# A nanobody against a copper resistance protein from Helicobacter marmotae

Target sequence: MCMAFSLSYGFEKVITNKDDFEITLSSPKNFTSGHNSFEVSIKKDHALIKAEGLKVSFIMPEMPGMPKMTENAQLEAKDTKFLGQVSLPHGGTWQIRISFMYQGGEQRARSSIDF

Starting nanobody, numbered sequentially along the chain: EVQLVESGGGLVQPGGSLRLSCAASGRTSGIIYMAWFRQAPGQEREFVAGIFVAGGLTLYADSVRGRFTNSRDNSKNTLYLQMNSLRAEDTAVYYCAAVALIKPGNNDEPYPQIYWGQGTLVTVSS

A model of the two together, with the target as the first chain:
Amino acid sequence: MCMAFSLSYGFEKVITNKDDFEITLSSPKNFTSGHNSFEVSIKKDHALIKAEGLKVSFIMPEMPGMPKMTENAQLEAKDTKFLGQVSLPHGGTWQIRISFMYQGGEQRARSSIDF
Amino acid sequence: EVQLVESGGGLVQPGGSLRLSCAASGRTSGIIYMAWFRQAPGQEREFVAGIFVAGGLTLYADSVRGRFTNSRDNSKNTLYLQMNSLRAEDTAVYYCAAVALIKPGNNDEPYPQIYWGQGTLVTVSS
Repeated sequence: MCMAFSLSYGFEKVITNKDDFEITLSSPKNFTSGHNSFEVSIKKDHALIKAEGLKVSFIMPEMPGMPKMTENAQLEAKDTKFLGQVSLPHGGTWQIRISFMYQGGEQRARSSIDF
Repeated sequence: EVQLVESGGGLVQPGGSLRLSCAASGRTSGIIYMAWFRQAPGQEREFVAGIFVAGGLTLYADSVRGRFTNSRDNSKNTLYLQMNSLRAEDTAVYYCAAVALIKPGNNDEPYPQIYWGQGTLVTVSS
């Protein structure tokens, strides 16, 4: 019996910042309102690196009738990857800010997610 | 860069219905949120309804919940407000607003830009 109530469609977003770091954000399913899990990995010169001080923030800009919101993800390092958790109160277009330290230098990247 | 044109306002009796439209043109691909506001004489502009482009979640002011329906036609970049069970206190100029996320083109952060229409008058009177 096939009860097709919902289909989860994962995502993978690959961002290359100005210093040629390749940041990958991924999840096995699309984001929804509420609690969401995702993974971050970072490459430099095609090799996974271990970044320090990784931060990932989800930002909804101020809009008429809606206040600005910033939701900071909780991150747990797992070898050369990070597992992230974030609760988002609603869908829309969320801006994603990513920052980390590598060899004493700050690196930044940005993305967005629609759900 | 985004132009908003409201239409559909007019005179209607209490209990009647109207459907407002807001057509967006120009650089519409960056629009992430659209909303209706209204302003009665001597009052501040107040939020009526909003809709997120992604996901389609709609938000309503308590005063209109259950009577107004906000919707959007993504293919035409047009926002609609179906107003039912109209009351005298709904009399106002209704404004369309859109928020577009502007990408500066370098590594600078995208920023929201708010655009407003010129308004369409709704009068609810016996």

All structures and effects here are computed, and none rests on measured binding.

## Across the binder's loops

Q: What does Y33E, in CDR1, do in step 1?

A: Computed binding goes down sharply, so the starting design remains the running best. The binder's Y33 rests on the target's M63, P64 and M66 and hydrogen-bonds to the P64 backbone. With glutamate, no reliable pose emerges. A charge is probably a poor match for this greasy loop.

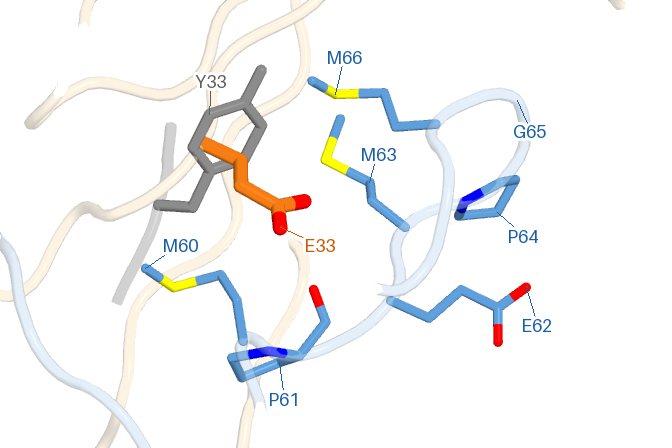
Y33E beside target residues M60 to M66, with the old side chain gray, the new one orange and the target's residues blue. Each close-up shows one of several predicted models, with close polar atoms joined by dashes; a bond that most other predictions lack is treated as absent in the text.

Q: How does D108E, in CDR3, fare in step 2?

A: Expected affinity is essentially unchanged, and the edit is not kept. Either acid only grazes the target's R110, so the extra length seems to matter little.

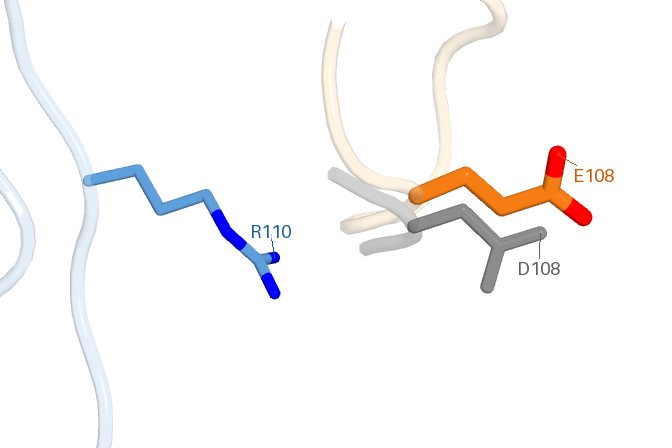
D108E with the target's R110.

Q: What follows from G55D, in CDR2, in step 3?

A: The variant is expected to be a much weaker binder and is dropped. The glycine just brushes the target's F115, and the aspartate version cannot be placed with confidence. One possible cause is repulsion from the target's neighbouring D114.

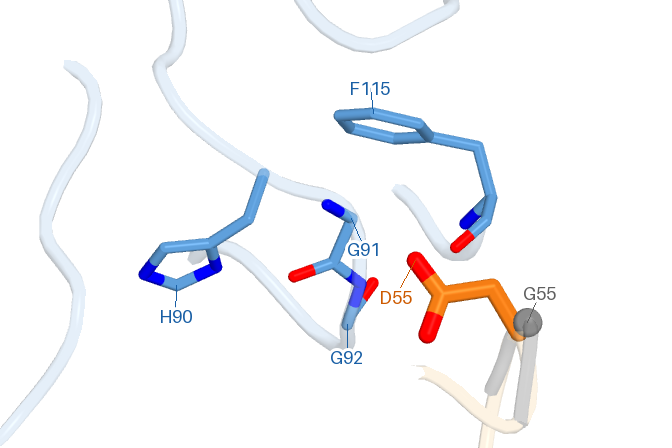
G55D laid onto the earlier pose, near the target's H90, G91, G92 and F115.

Q: Step 4 tries L101I in CDR3. What happens?

A: This is expected to reduce affinity greatly, so leucine stays. It lies against the target's Q95, whereas isoleucine yields no dependable pose. Branching closer to the backbone may disturb the loop, though the contacts do not explain so large an effect.

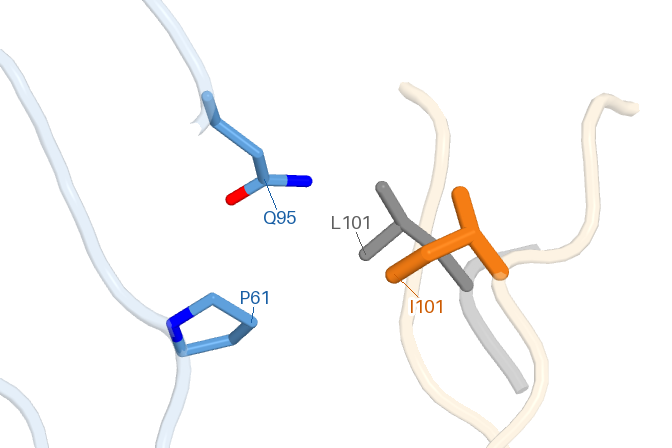
L101I with the target's P61 and Q95.

Q: What about D108R, in CDR3, in step 5?

A: Computed binding goes down, and the edit is discarded. A faint touch on the target's R110 becomes a backbone hydrogen bond, which does not explain the loss. Bringing a positive charge near a target arginine may outweigh that bond.

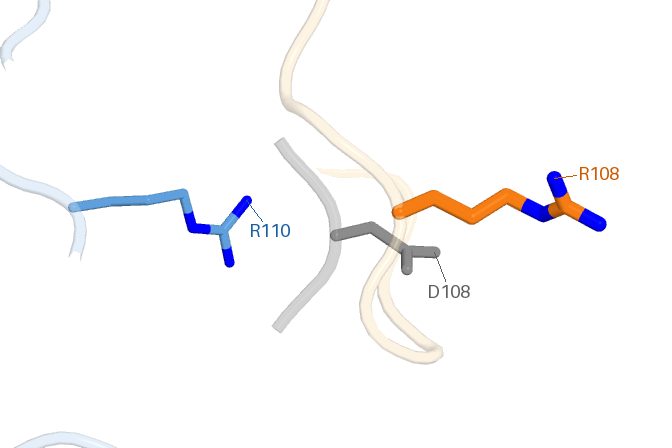
D108R with the target's R110.

Q: How does Y33M, in CDR1, compare in step 6?

A: It is expected to be a weaker binder, so tyrosine stays. Methionine still meets the target's M63 and P64, but loses M66 and the hydrogen bond. The binder's F47 and L59 gain contact with the same target loop, while its F52, A54 and P112 let go of the target's H90, G92 and P61, respectively. A greasy chain appears to replace the ring only in part.

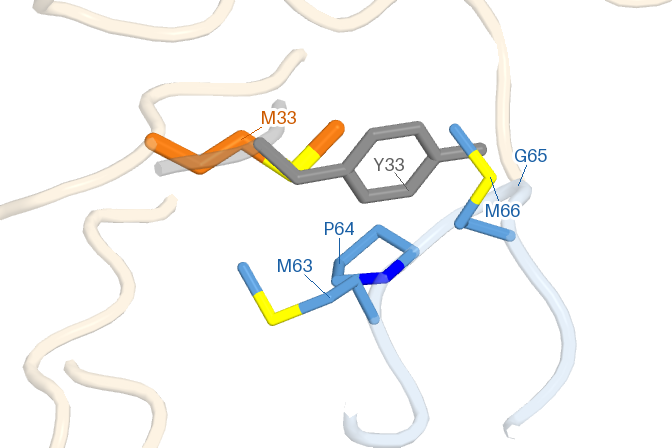
Y33M with the target's M63, P64, G65 and M66.

## CDR2 and its neighbours

Q: What does G55S, in CDR2, do in step 7?

A: Computed binding goes up, and G55S joins the running best. Serine sits against the target's D114 and F115, where glycine barely reached F115. The binder's L57 gains the target's G91, L101 gains P61 and W116 gains P64, although Y33 loses its hold on P64 and F52 leaves H90. A small, neutral side chain seems to fill this space without aspartate's charge penalty.

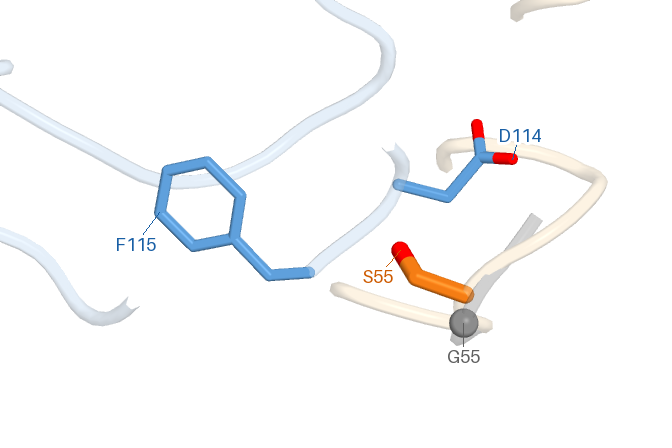
G55S with the target's D114 and F115, the old binder laid onto the new pose.

Q: Step 8 combines Y33F/L57S/V99P, spanning the CDRs. What is the result?

A: Computed binding falls steeply, and none of the edits is kept. Beforehand, the binder's Y33 touches the target's M63 and M66, L57 touches G91, and V99 touches M63 and P64. Afterwards, there is no trustworthy pose. The lost hydroxyl, the smaller side chain or proline's backbone constraint could each contribute.

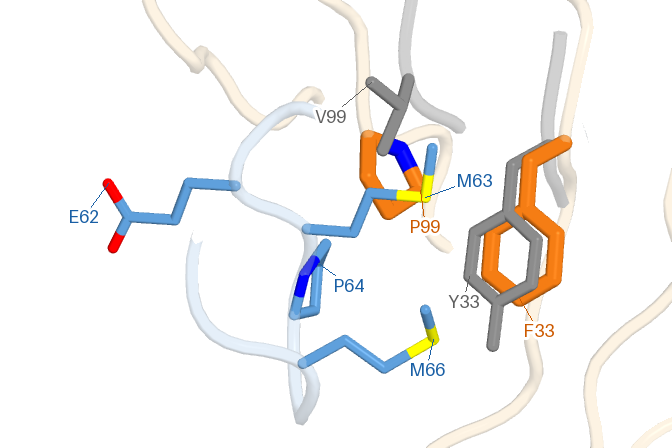
Y33F and V99P laid onto the earlier pose, near the target's E62, M63, P64 and M66.

Q: What comes of F52E/D108A/P110S, in CDR2 and CDR3, in step 9?

A: A far weaker binder is expected, and the set is dropped. The binder's F52 nestles among the target's M60, M63, M66, G92 and T93, while its P110 leans on the target's R110 and its D108 grazes that arginine. The variant has no reliable pose. Placing an acid among methionines is a plausible cause, but that edit is not tested alone.

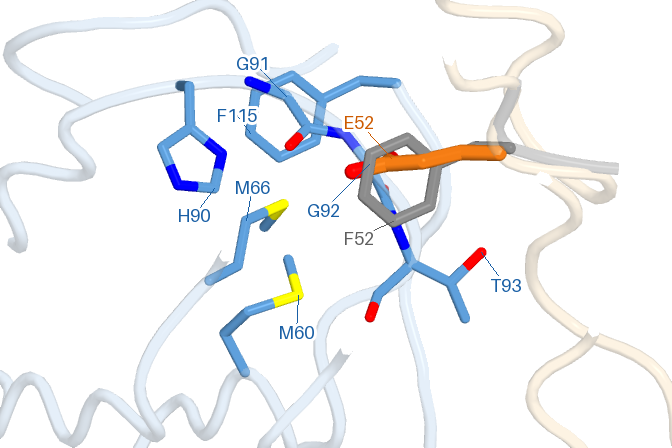
F52E laid onto the earlier pose, near the target's M60, M66, H90 to T93 and F115.

## CDR3 and the target's arginines

Q: How does K103Y fare in step 10?

A: It is expected to enhance affinity and is carried forward with G55S. Lysine has no lasting target contact, whereas tyrosine lies against the target's R110, which the binder's P110 stops touching closely. Aromatic rings pair well with arginine, and removing a positive charge may also help.

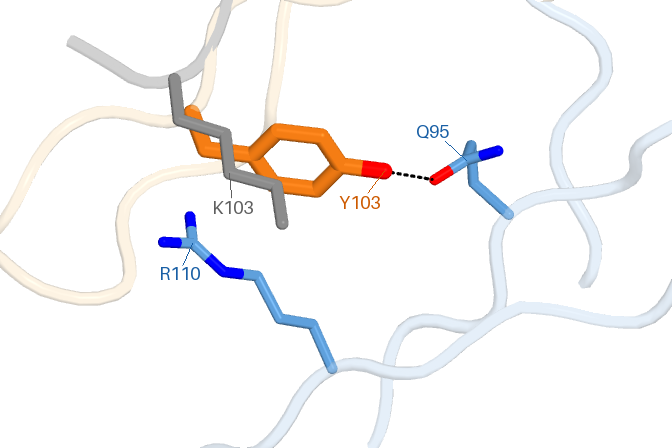
K103Y with the target's Q95 and R110.

Q: What does D108Y do in step 11?

A: Computed binding drops, so the edit is set aside. In the running best, the binder's D108 makes a backbone hydrogen bond to the target's R110. Tyrosine packs against that arginine instead, and the binder's E109 gains packing on the target's R97. The new contacts apparently fail to repay the lost bond or charge.

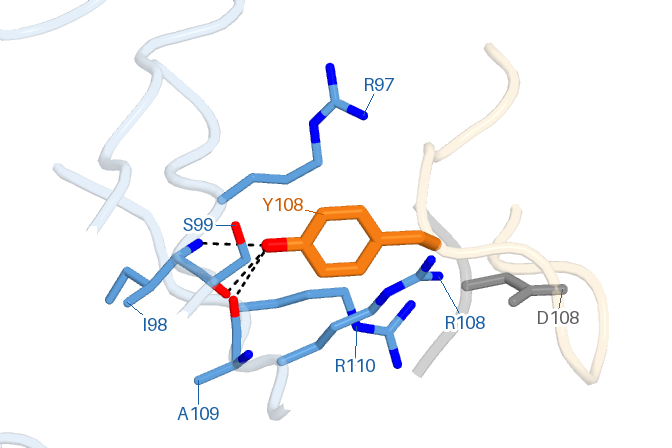
D108Y with the target's R97 to S99 and R108 to R110.

Q: And P110H, in step 12?

A: This is expected to reduce affinity substantially, and proline stays. It only skims the target's Q95 and R110, whereas histidine touches and hydrogen-bonds to R97. The binder's D108 gains a salt bridge to the target's R108 but loses its bond to R110, and the binder's E109 loses its salt bridge to R97. Proline may hold the loop in a shape that favors those original pairings.

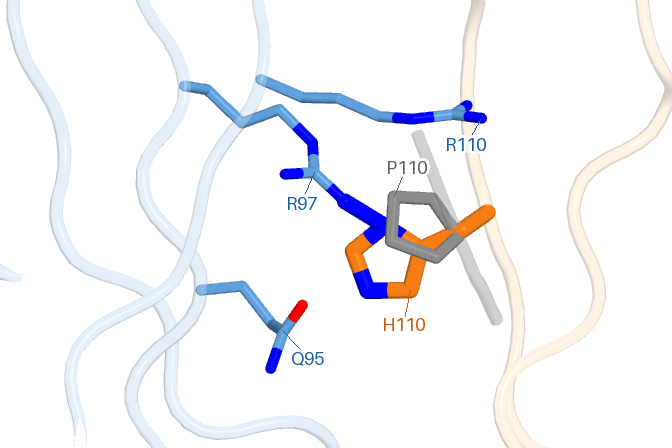
P110H with the target's Q95, R97 and R110.

Q: Step 13 reaches across the CDRs with Y33S/F52Y/Y103A. What follows?

A: Computed binding goes down a long way, and the running best stands. The binder's Y33 had covered the target's M63, F52 had met M60, M63 and G92, and Y103 had met R110. No convincing pose remains. Removing rings and adding a hydroxyl among methionines could both hurt, but their effects cannot be separated.

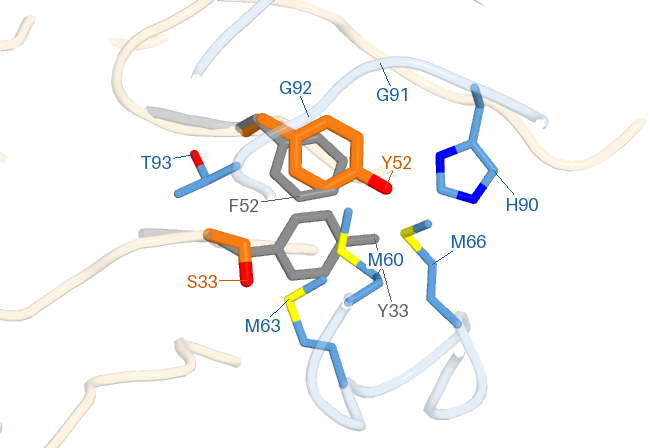
F52Y and Y33S laid onto the earlier pose, near the target's M60, M63, M66 and H90 to T93.

Q: What is the effect of P104D in step 14?

A: The variant is expected to be a weaker binder and is not kept. The proline's backbone hydrogen-bonds to the target's R110, while aspartate makes no persistent contact. The binder's D108 gains a salt bridge to the target's R108, seemingly too little to compensate. Proline's stiffness may help position the backbone.

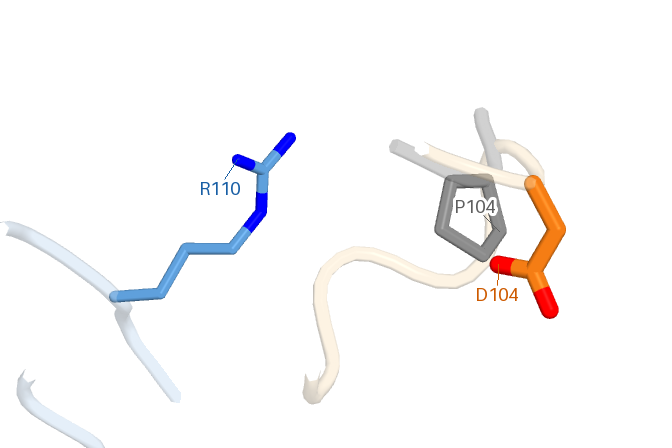
P104D with the target's R110.

## The CDR2 face and the middle of CDR3

Q: How does F52L/L57F/D108Y, in CDR2 and CDR3, fare in step 15?

A: Computed binding rises, and all three edits enter the running best. The binder's L52 keeps the target's M60 and G92 and trades M63 for M66 and H90. Its F57 meets H90, where leucine met G91, while Y108 loses the bond to the target's R110 and has no stable contact. The binder's Y33 regains P64, M66 and its hydrogen bond, although S55 leaves F115, L101 leaves P61 and Y103 leaves R110. Since D108Y alone lowers computed binding, better packing by the CDR2 pair is a plausible explanation, but neither edit is isolated.

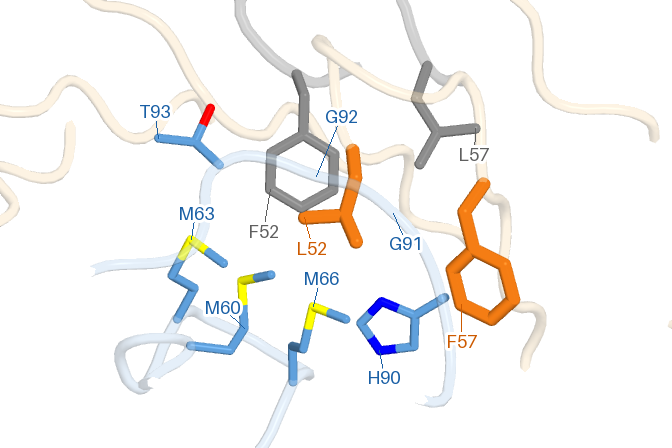
F52L and L57F with the target's M60, M63, M66 and H90 to G92, plus T93.

Q: What does G105S, in CDR3, do in step 16?

A: Computed binding holds about level, and glycine is retained. Neither residue stays in touch with the target, which may be why the swap matters little.

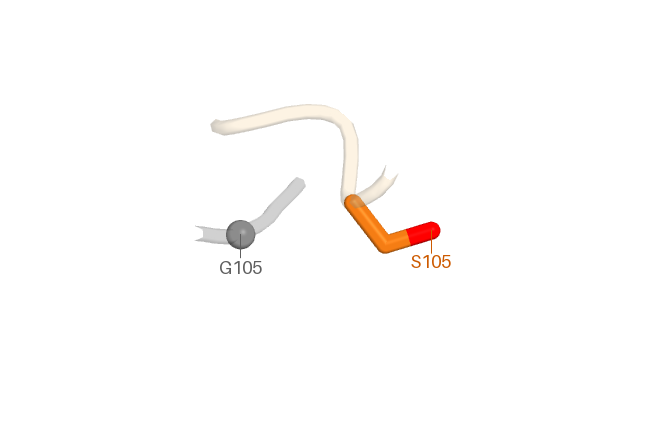
G105S with the old binder laid onto the new pose and no target residue close enough to draw.

Q: What about N106D, in CDR3, in step 17?

A: No real change in affinity is expected, and asparagine stays. Neither side chain engages the target consistently, so the added charge seems to find no partner.

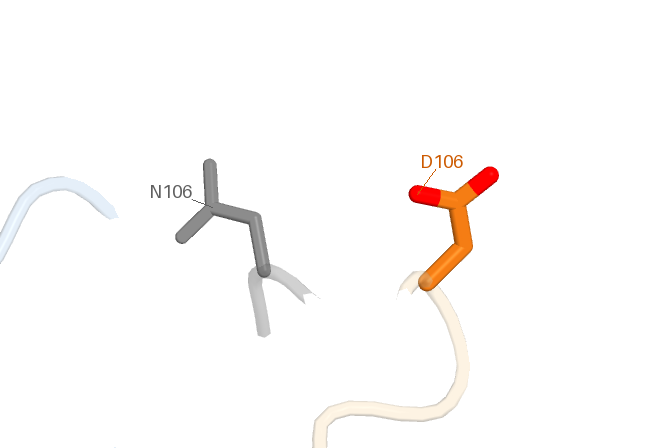
N106D with the old binder laid onto the new pose and no target residue close enough to draw.

## The whole interface

The overall best design carries F52L/G55S/L57F/K103Y/D108Y. Its interface is modelled with confidence, and it is expected to be a far stronger binder than the start.

Final sequence: EVQLVESGGGLVQPGGSLRLSCAASGRTSGIIYMAWFRQAPGQEREFVAGILVASGFTLYADSVRGRFTNSRDNSKNTLYLQMNSLRAEDTAVYYCAAVALIYPGNNYEPYPQIYWGQGTLVTVSS

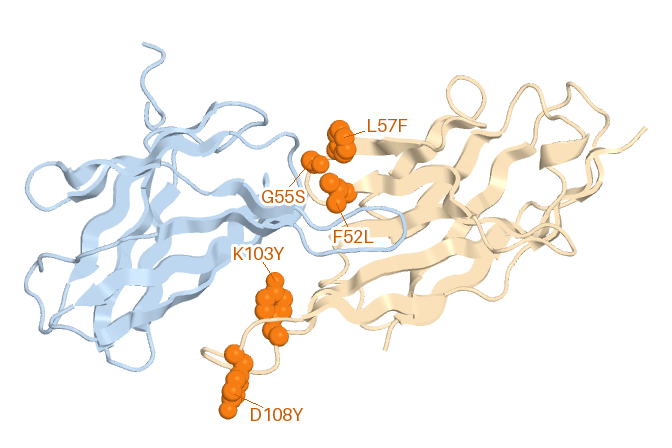
The final complex, with the target pale blue, the binder pale orange and side chains that differ from the start as orange spheres.

The predictions favor a hydrophobic cover for the target's M60 to M66 loop. The binder's I32, Y33, L52, L59, V99 and I114 supply it, along with framework residues F37 and F47. Tyrosine is the preferred residue tried at 33, offering both a ring and a hydrogen bond to the target's P64 backbone.

Along the target's H90 to G92 and D114, they favor nonpolar L52 and F57, so far supported only jointly, beside small, uncharged A54 and S55.

Near the target's R97 and R110, they favor an acid at binder position 109, which ends up forming salt bridges to both. They also favor leucine at 101, prolines at 104 and 110, and tyrosine over lysine at 103, although that ring's contact does not persist. Positions 105 and 106 tolerate the small changes tried.

The predictions argue against acids at binder positions 33 and 55, and possibly 52, against arginine at 108, and against gaining a CDR3 contact at the expense of established pairings with the target's arginines.